# Tuning a minibinder against FlgC

The target was the flagellar basal-body rod protein FlgC, from a Bdellovibrionales bacterium.

Target sequence: MFGKVYDIAAAAMSANRLRINTIASNIANANTTKTDEGGPYKRKDVALRATDIQGDEFASALDRASMKSVAVAAVVEDQSEPRMVYDPAHPDADPKTGMVAMPNINPVTEMVNMLSASNAYKAAAEVVNVSKQMTQVLERLAQRF

Starting binder sequence: SSISSKEFKSILKKLEKKFPGNKADMIDAFKQVLDDDDDDDDDGGKLSKKARQVIEVIIKFLQ

Computed backbone of the complex, before any changes:
Amino acid sequence: MFGKVYDIAAAAMSANRLRINTIASNIANANTTKTDEGGPYKRKDVALRATDIQGDEFASALDRASMKSVAVAAVVEDQSEPRMVYDPAHPDADPKTGMVAMPNINPVTEMVNMLSASNAYKAAAEVVNVSKQMTQVLERLAQRF
Amino acid sequence: SSISSKEFKSILKKLEKKFPGNKADMIDAFKQVLDDDDDDDDDGGKLSKKARQVIEVIIKFLQ
């Protein structure tokens, strides 16, 4: 019982940690107009995939429909068009138009997403800590009795 | 270049406006993410240096 709850919570912690890393990269590169690939930095996102819940003790149709674990499937690039900004003094400005291709990143949205990922991480970490505490209590009782 | 310090502070003020009265909860969530980024997570991945830096600046601003 606690092993499966632990695994689901640990997977959620791992997924949200990657989301935080990805969001931090987006924030750090919100004004990066030139990358090694050419053109502006492209916003990255974390795609999630439902994974099988192991063990038949969660086998009721309602439990399986309601309590799927998640895993990271990929870090993907946002395909939205760059934001075009008129700034002829910018080193990466088009010399004919004065326009700069900027990443299509809203830093406010990214920070809201970072808070959301941090809260999800915290919630999962609390489940892990409770599961560890209960396991420790049961182990101590088994040793005495 | 990256976001300037003045722009970052302006963005954080907008974040606070959207979540008034939740400052302590936001700090706690971020601190727990930092505290859990230790030896137990070596096999499961770690926060990037950028992520730690962004989180630390956010916490400092909220305090």
């Amino acid at each position: 019982m606690f092993g499966k709850v632990y695994d689901i919570a640990a997977a959620a912690m791992s997924a949200n940690r990657l989301r935080i890393n990805t969001i931090a990269s987006n924030i750090a590169n919100a004004n990066t107009t030139k990358t090694d690939e050419g053109g502006p930095y492209k916003r990255k996102d974390v795609a999630l995939r439902a994974t099988d819940i192991q063990g038949d003790e969660f086998a009721s149709a309602l439990d399986r429909a309601s309590m799927k674990s998640v895993a990271v499937a990929a870090v993907v690039e946002d395909q939205s068009e760059p934001r075009m900004v008129y700034d002829p003094a910018h080193p990466d400005a088009d010399p004919k138009t004065g326009m700069v291709a900027m990443p299509n990143i809203n830093p406010v949205t990214e920070m809201v997403n970072m808070l959301s990922a941090s809260n999800a991480y915290k919630a999962a970490a609390e489940v892990v800590n409770v599961s560890k505490q209960m396991t420790q209590v049961l182990e101590r009782l088994a040793q005495r009795f | 270049s990256s976001i300037s310090s003045k722009e970052f502070k302006s963005i954080l003020k907008k974040l606070e406006k959207k979540f008034p009265g939740n400052k302590a909860d936001m700090i706690d969530a971020f601190k727990q993410v930092l505290d859990d980024d230790d030896d137990d997570d070596d096999d499961g991945g770690k926060l990037s240096k950028k992520a730690r830096q962004v989180i630390e600046v956010i916490i400092k601003f909220l305090q």

All the structures and binding effects that follow were predicted by computation, and none was measured in the laboratory.

## The binder's middle helix and long loop

The first design combined F30Y, in the binder's second helix, with S48Q, in the loop after it, and computed binding went down. Tyrosine added a hydroxyl to an aromatic ring, and glutamine replaced a short polar side chain with a longer one. Neither the starting binder nor this variant could be placed reliably on the target, so there were no contacts to compare, and the two effects could not be separated. The starting binder remained the parent sequence, the best so far and the basis for the next mutation.

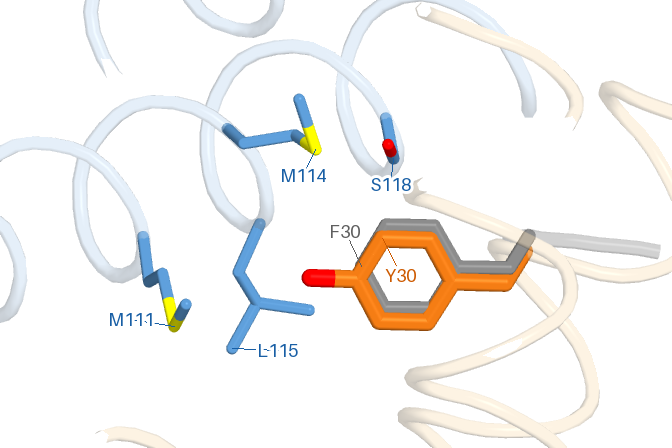
F30Y near target M111, M114, L115 and S118, with the old side chain in gray, the new one in orange and the target's residues in blue. Dashes in these pictures mark polar contacts in a single prediction; the text follows the consensus of the predictions, so the two can differ.

Next came V33I, in the second helix, together with A51E, in the third. The calculation disfavored the pair. One mutation slightly enlarged a hydrophobic side chain, while the other put a negative charge where there had been only a methyl group. The binder's position was still uncertain, and either change could have been responsible. Both were dropped.

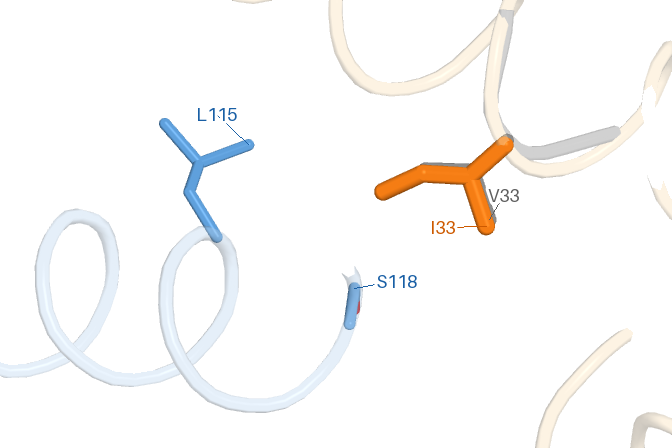
V33I near target L115 and S118, with the old binder superimposed on the new pose.

V33F, made on its own, gave a predicted loss. Here the result belonged to one mutation, the exchange of a compact, branched side chain for a large aromatic ring. Without a dependable model of either complex, though, the contacts could not say why. The parent sequence kept its valine.

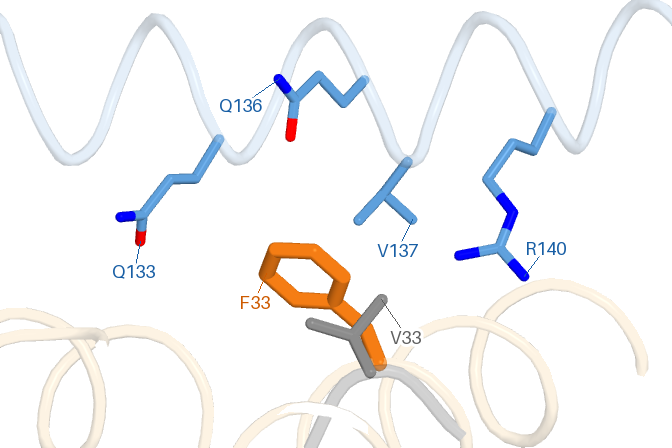
V33F with target Q133, Q136, V137 and R140, the old binder overlaid on the new pose.

K46R, in the binder's long loop, left computed binding about where it was. Arginine preserved lysine's positive charge and offered more hydrogen-bond donors, but the binder still had no well-defined place on FlgC. The mutation was not kept.

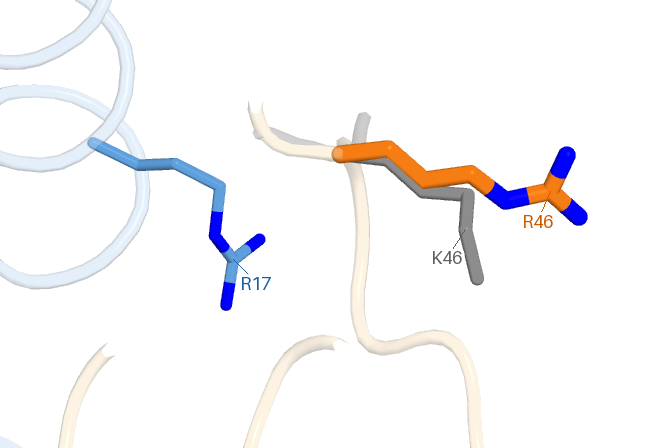
K46R beside target R17.

## The hydrophobic face and the loop beside it

With F8W, in the binder's first helix, computed binding went up. For the first time the model settled on a credible arrangement, in which the tryptophan lay against target I27 and M111. Both are hydrophobic, and a flexible methionine can mold itself around a flat ring. The earlier contacts of phenylalanine were unknown, but a reasonable inference was that the broader indole covered this patch well enough to anchor the binder. This design became the parent sequence.

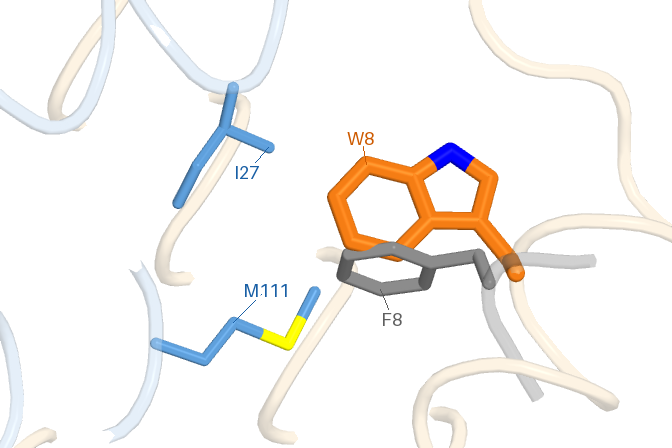
F8W with target I27 and M111.

The predicted effect of F30R was strongly negative. In the parent sequence, this phenylalanine of the second helix rested on target M114, L115 and S118, a largely nonpolar surface. With arginine there, the complex could no longer be modelled with confidence. The likely reason was that a ring suited to burial had been exchanged for a charged group that is costly to remove from water, and none of those target residues could offer it an opposite charge. F30 stayed.

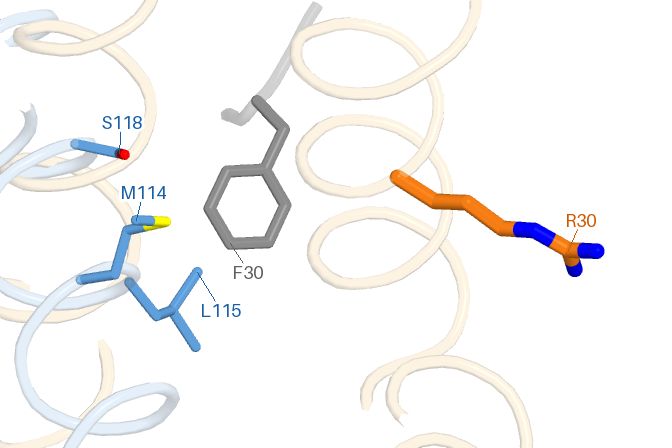
F30R at target M114, L115 and S118, with the variant superimposed on the earlier design's pose.

V33L, one turn along the same helix, was essentially neutral in the calculation. Valine had touched target I20, S118 and Y121, and leucine kept I20 and S118 but lost the tyrosine. Elsewhere, binder D43 gained a hydrogen bond to target Y6 and a salt bridge with target K132. Meanwhile binder K18 came away from target V108, binder F30 from target S118, and binder D36 from its packing against target Y121. The interface seemed to accommodate the larger aliphatic side chain by trading some contacts for others. The parent sequence was unchanged.

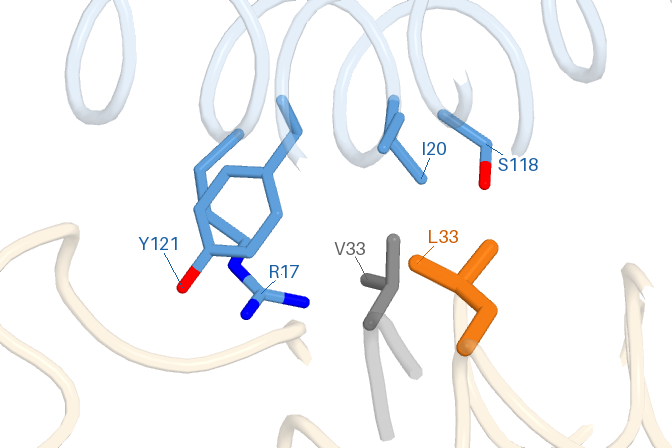
V33L among target R17, I20, S118 and Y121.

L47K, in the long loop, brought a large predicted loss. The leucine had been nestled against target R17 and I20, and the lysine variant had no trustworthy position on the target. An arginine has a nonpolar stem as well as a charged tip, so leucine can pack against it much as it does against an isoleucine. Lysine probably spoiled that fit while bringing its own positive charge close to R17. The leucine was retained.

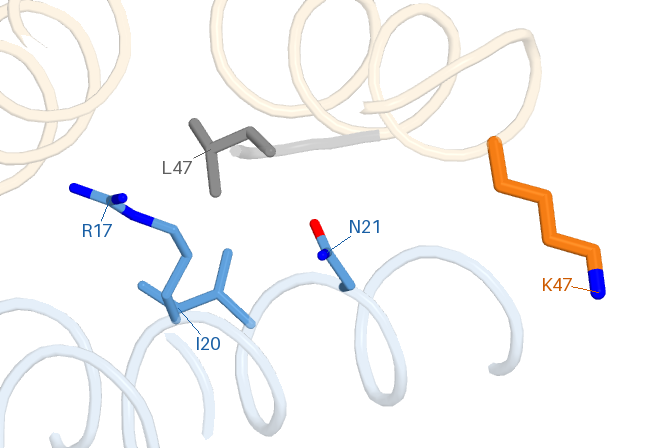
L47K near target R17, I20 and N21, with the variant overlaid on the earlier design's pose.

D42T, in the acidic stretch of the same loop, made no appreciable difference to computed binding. Aspartate had formed a salt bridge with target R17, whereas threonine only grazed R17 and target Y121. However, binder D37 now paired with R17, and binder D43 made a hydrogen bond to target Y6. In a loop so rich in aspartates, a neighbor could apparently take over the lost role. The mutation was not carried forward.

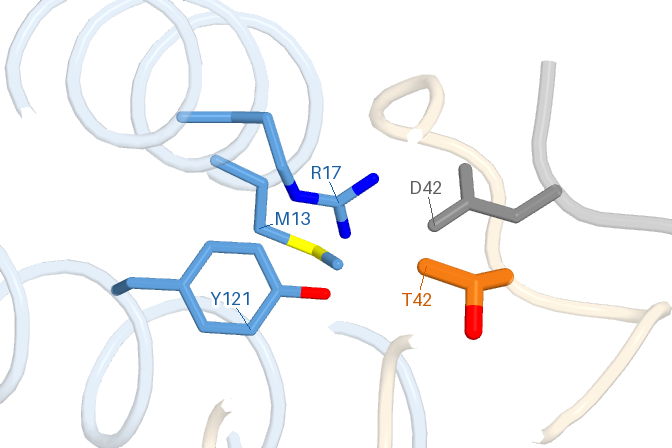
D42T with target M13, R17 and Y121.

## The binder's first and third helices

The calculation favored I55L, in the binder's third helix. Isoleucine had made only glancing contact with target I20 and M114, while leucine packed properly against M114. The two side chains are the same size, but leucine branches one carbon farther from the backbone, which may have put its methyl groups within better reach of the methionine. Leucine also tends to be more comfortable in a helix. I55L joined F8W in the parent sequence.

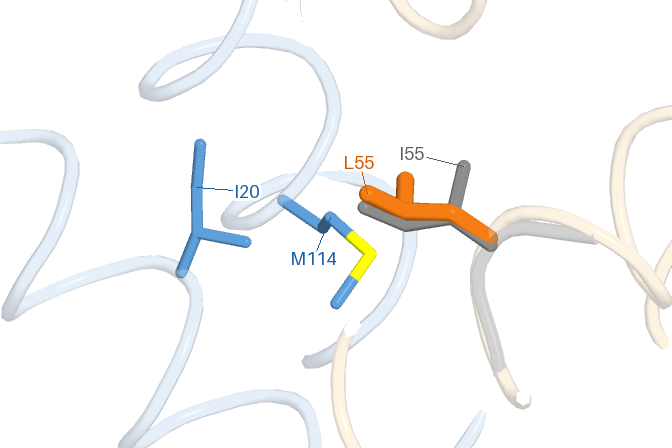
I55L beside target I20 and M114.

I11N, in the first helix, produced a predicted gain. Isoleucine had lain against target P107, V108 and M111. Asparagine kept V108 and M111, lost the proline and showed no new hydrogen bond to the target. These contacts did not explain why a polar side chain should do better on a nonpolar patch. The mutation was nevertheless added to the parent sequence.

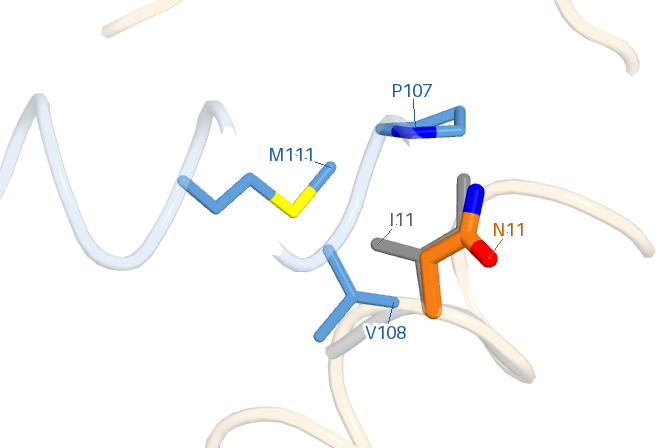
I11N with target P107, V108 and M111.

## The amino terminus and polar edges

For S2E, at the binder's amino terminus, the predicted effect was negligible. Serine had only brushed target N31, and glutamate made no persistent contact with the target at all. The new charge presumably stayed out in the solvent, where it had little to contribute. Serine was kept.

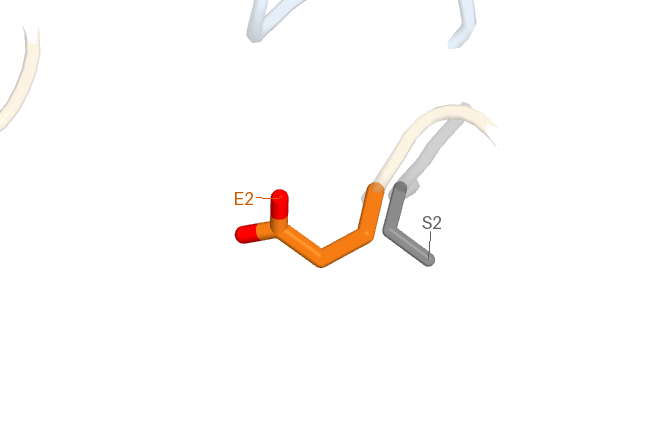
S2E, with no target residue near enough to be drawn.

Computed binding also held steady with D43E, back in the acidic loop. Aspartate had been at the very limit of contact with target Y6, and glutamate, longer by one methylene, formed a hydrogen bond to it. A hydrogen bond from a flexible loop has to compete with water and restricts the loop's motion, which may be why this one brought no net benefit. The parent sequence stayed as it was.

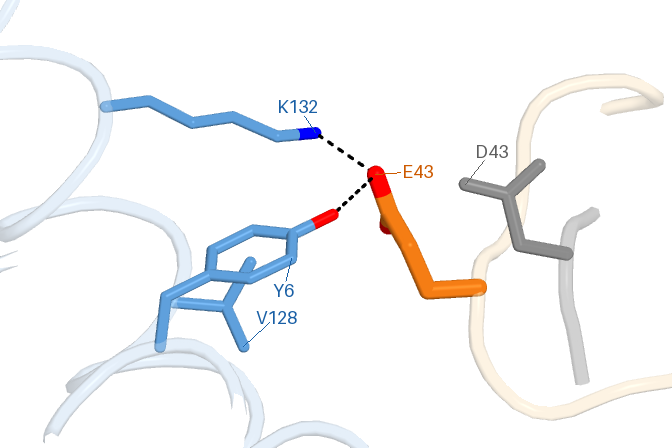
D43E with target Y6, V128 and K132.

## The helical faces and their margins

The next design paired L12V, in the first helix, with Q32R, in the second, and the predicted effect was positive. Valine, though smaller, remained against target M111 as leucine had been. Arginine preserved glutamine's packing on target K122 and added a salt bridge with target E126. In addition, binder A29 now met target S118, and binder I58 met target M111, suggesting that the helices had settled a little more closely. The salt bridge was an appealing explanation, since a long, positive side chain suits a nearby glutamate, but neither mutation was tested alone and neither could be given the credit. Both entered the parent sequence.

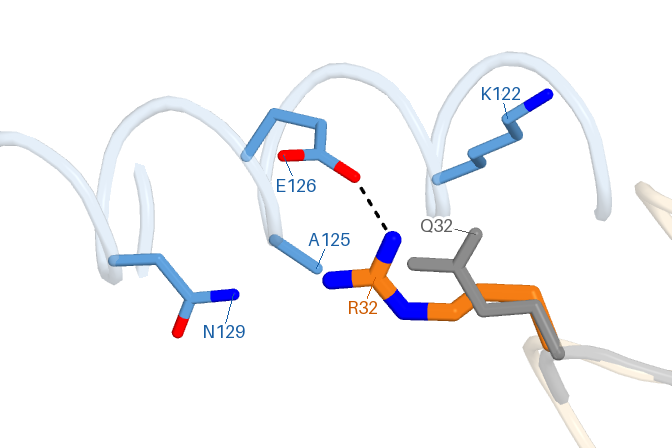
Q32R with target K122, A125, E126 and N129.

A51R, in the third helix, sent computed binding sharply down. Alanine had sat against target N21, and with arginine the model lost its reliable placement. The position probably had little room to spare: the neighboring backbone, at binder K46 and S48, was hydrogen-bonded to that same asparagine. The earlier design containing A51E had also been disfavored, which was consistent with a dislike of long, charged side chains here, although that design carried a second mutation. A51 was left in place.

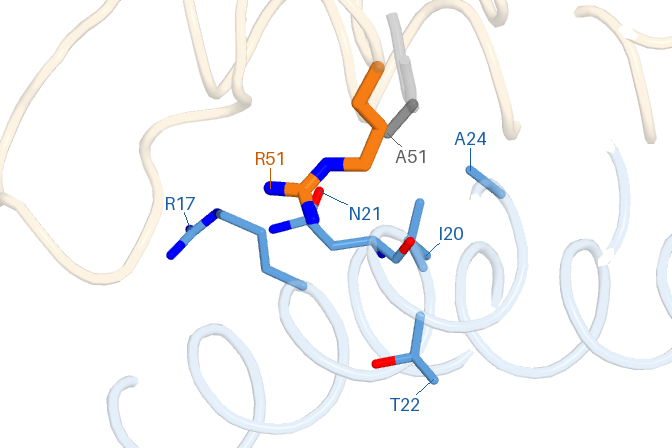
A51R near target R17, I20, N21, T22 and A24, with the variant superimposed on the earlier design's pose.

I3L, near the amino terminus, gave neither a predicted gain nor a loss. Isoleucine had leaned on target I27, whereas leucine leaned on target P107, and binder N11 picked up a contact with that proline too. One nonpolar partner had seemingly been exchanged for another of similar value. The mutation was not adopted.

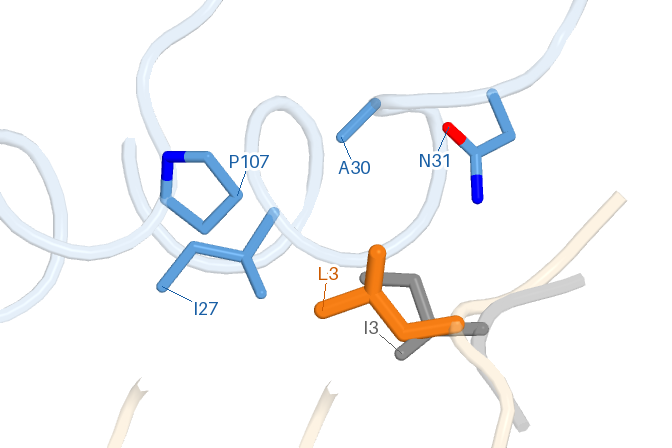
I3L among target I27, A30, N31 and P107.

## What FlgC asks of a binder

The best design was the one that introduced L12V and Q32R on top of F8W, I55L and I11N. Its computed binding was far above that of the starting binder, and its interface was predicted with confidence.

Final binder sequence: SSISSKEWKSNVKKLEKKFPGNKADMIDAFKRVLDDDDDDDDDGGKLSKKARQVLEVIIKFLQ

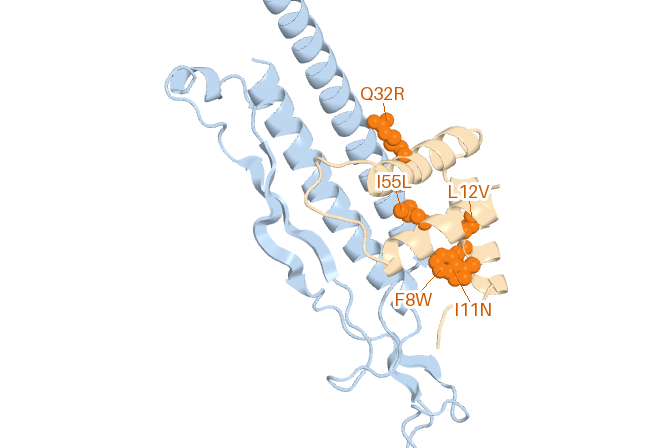
The whole final complex, with the target in pale blue, the binder in pale orange and the side chains that differ from the start as orange spheres.

The predictions favored, above all, a well-fitted hydrophobic cover for target I20, I27, M111, V112, M114 and L115. On the binder, that meant a broad aromatic ring at position 8 against target I27 and M111, phenylalanine at 30 against target M114 and L115, and leucine at 55 against target M114. Binder V12, L15, F19, M26, V54 and I58 completed the cover. Position 33 accepted valine or leucine, while position 11 did better with asparagine than isoleucine for reasons that remained unclear.

Around target R17, I20 and N21, the calculations favored leucine at binder position 47 and a small side chain at 51, with the loop backbone close enough to hydrogen-bond to N21. Opposite charges met at the edge of the interface, binder D28 with target K122 and binder R32 with target E126, although their separate contributions were not established. Mutations at the amino terminus and in the acidic loop made little predicted difference, even when they added a hydrogen bond.

The changes to avoid were long, positively charged side chains at binder positions 30, 47 and 51, each of which caused a large predicted loss. The models favored keeping those sites nonpolar and closely fitted, and leaving charge to the margins.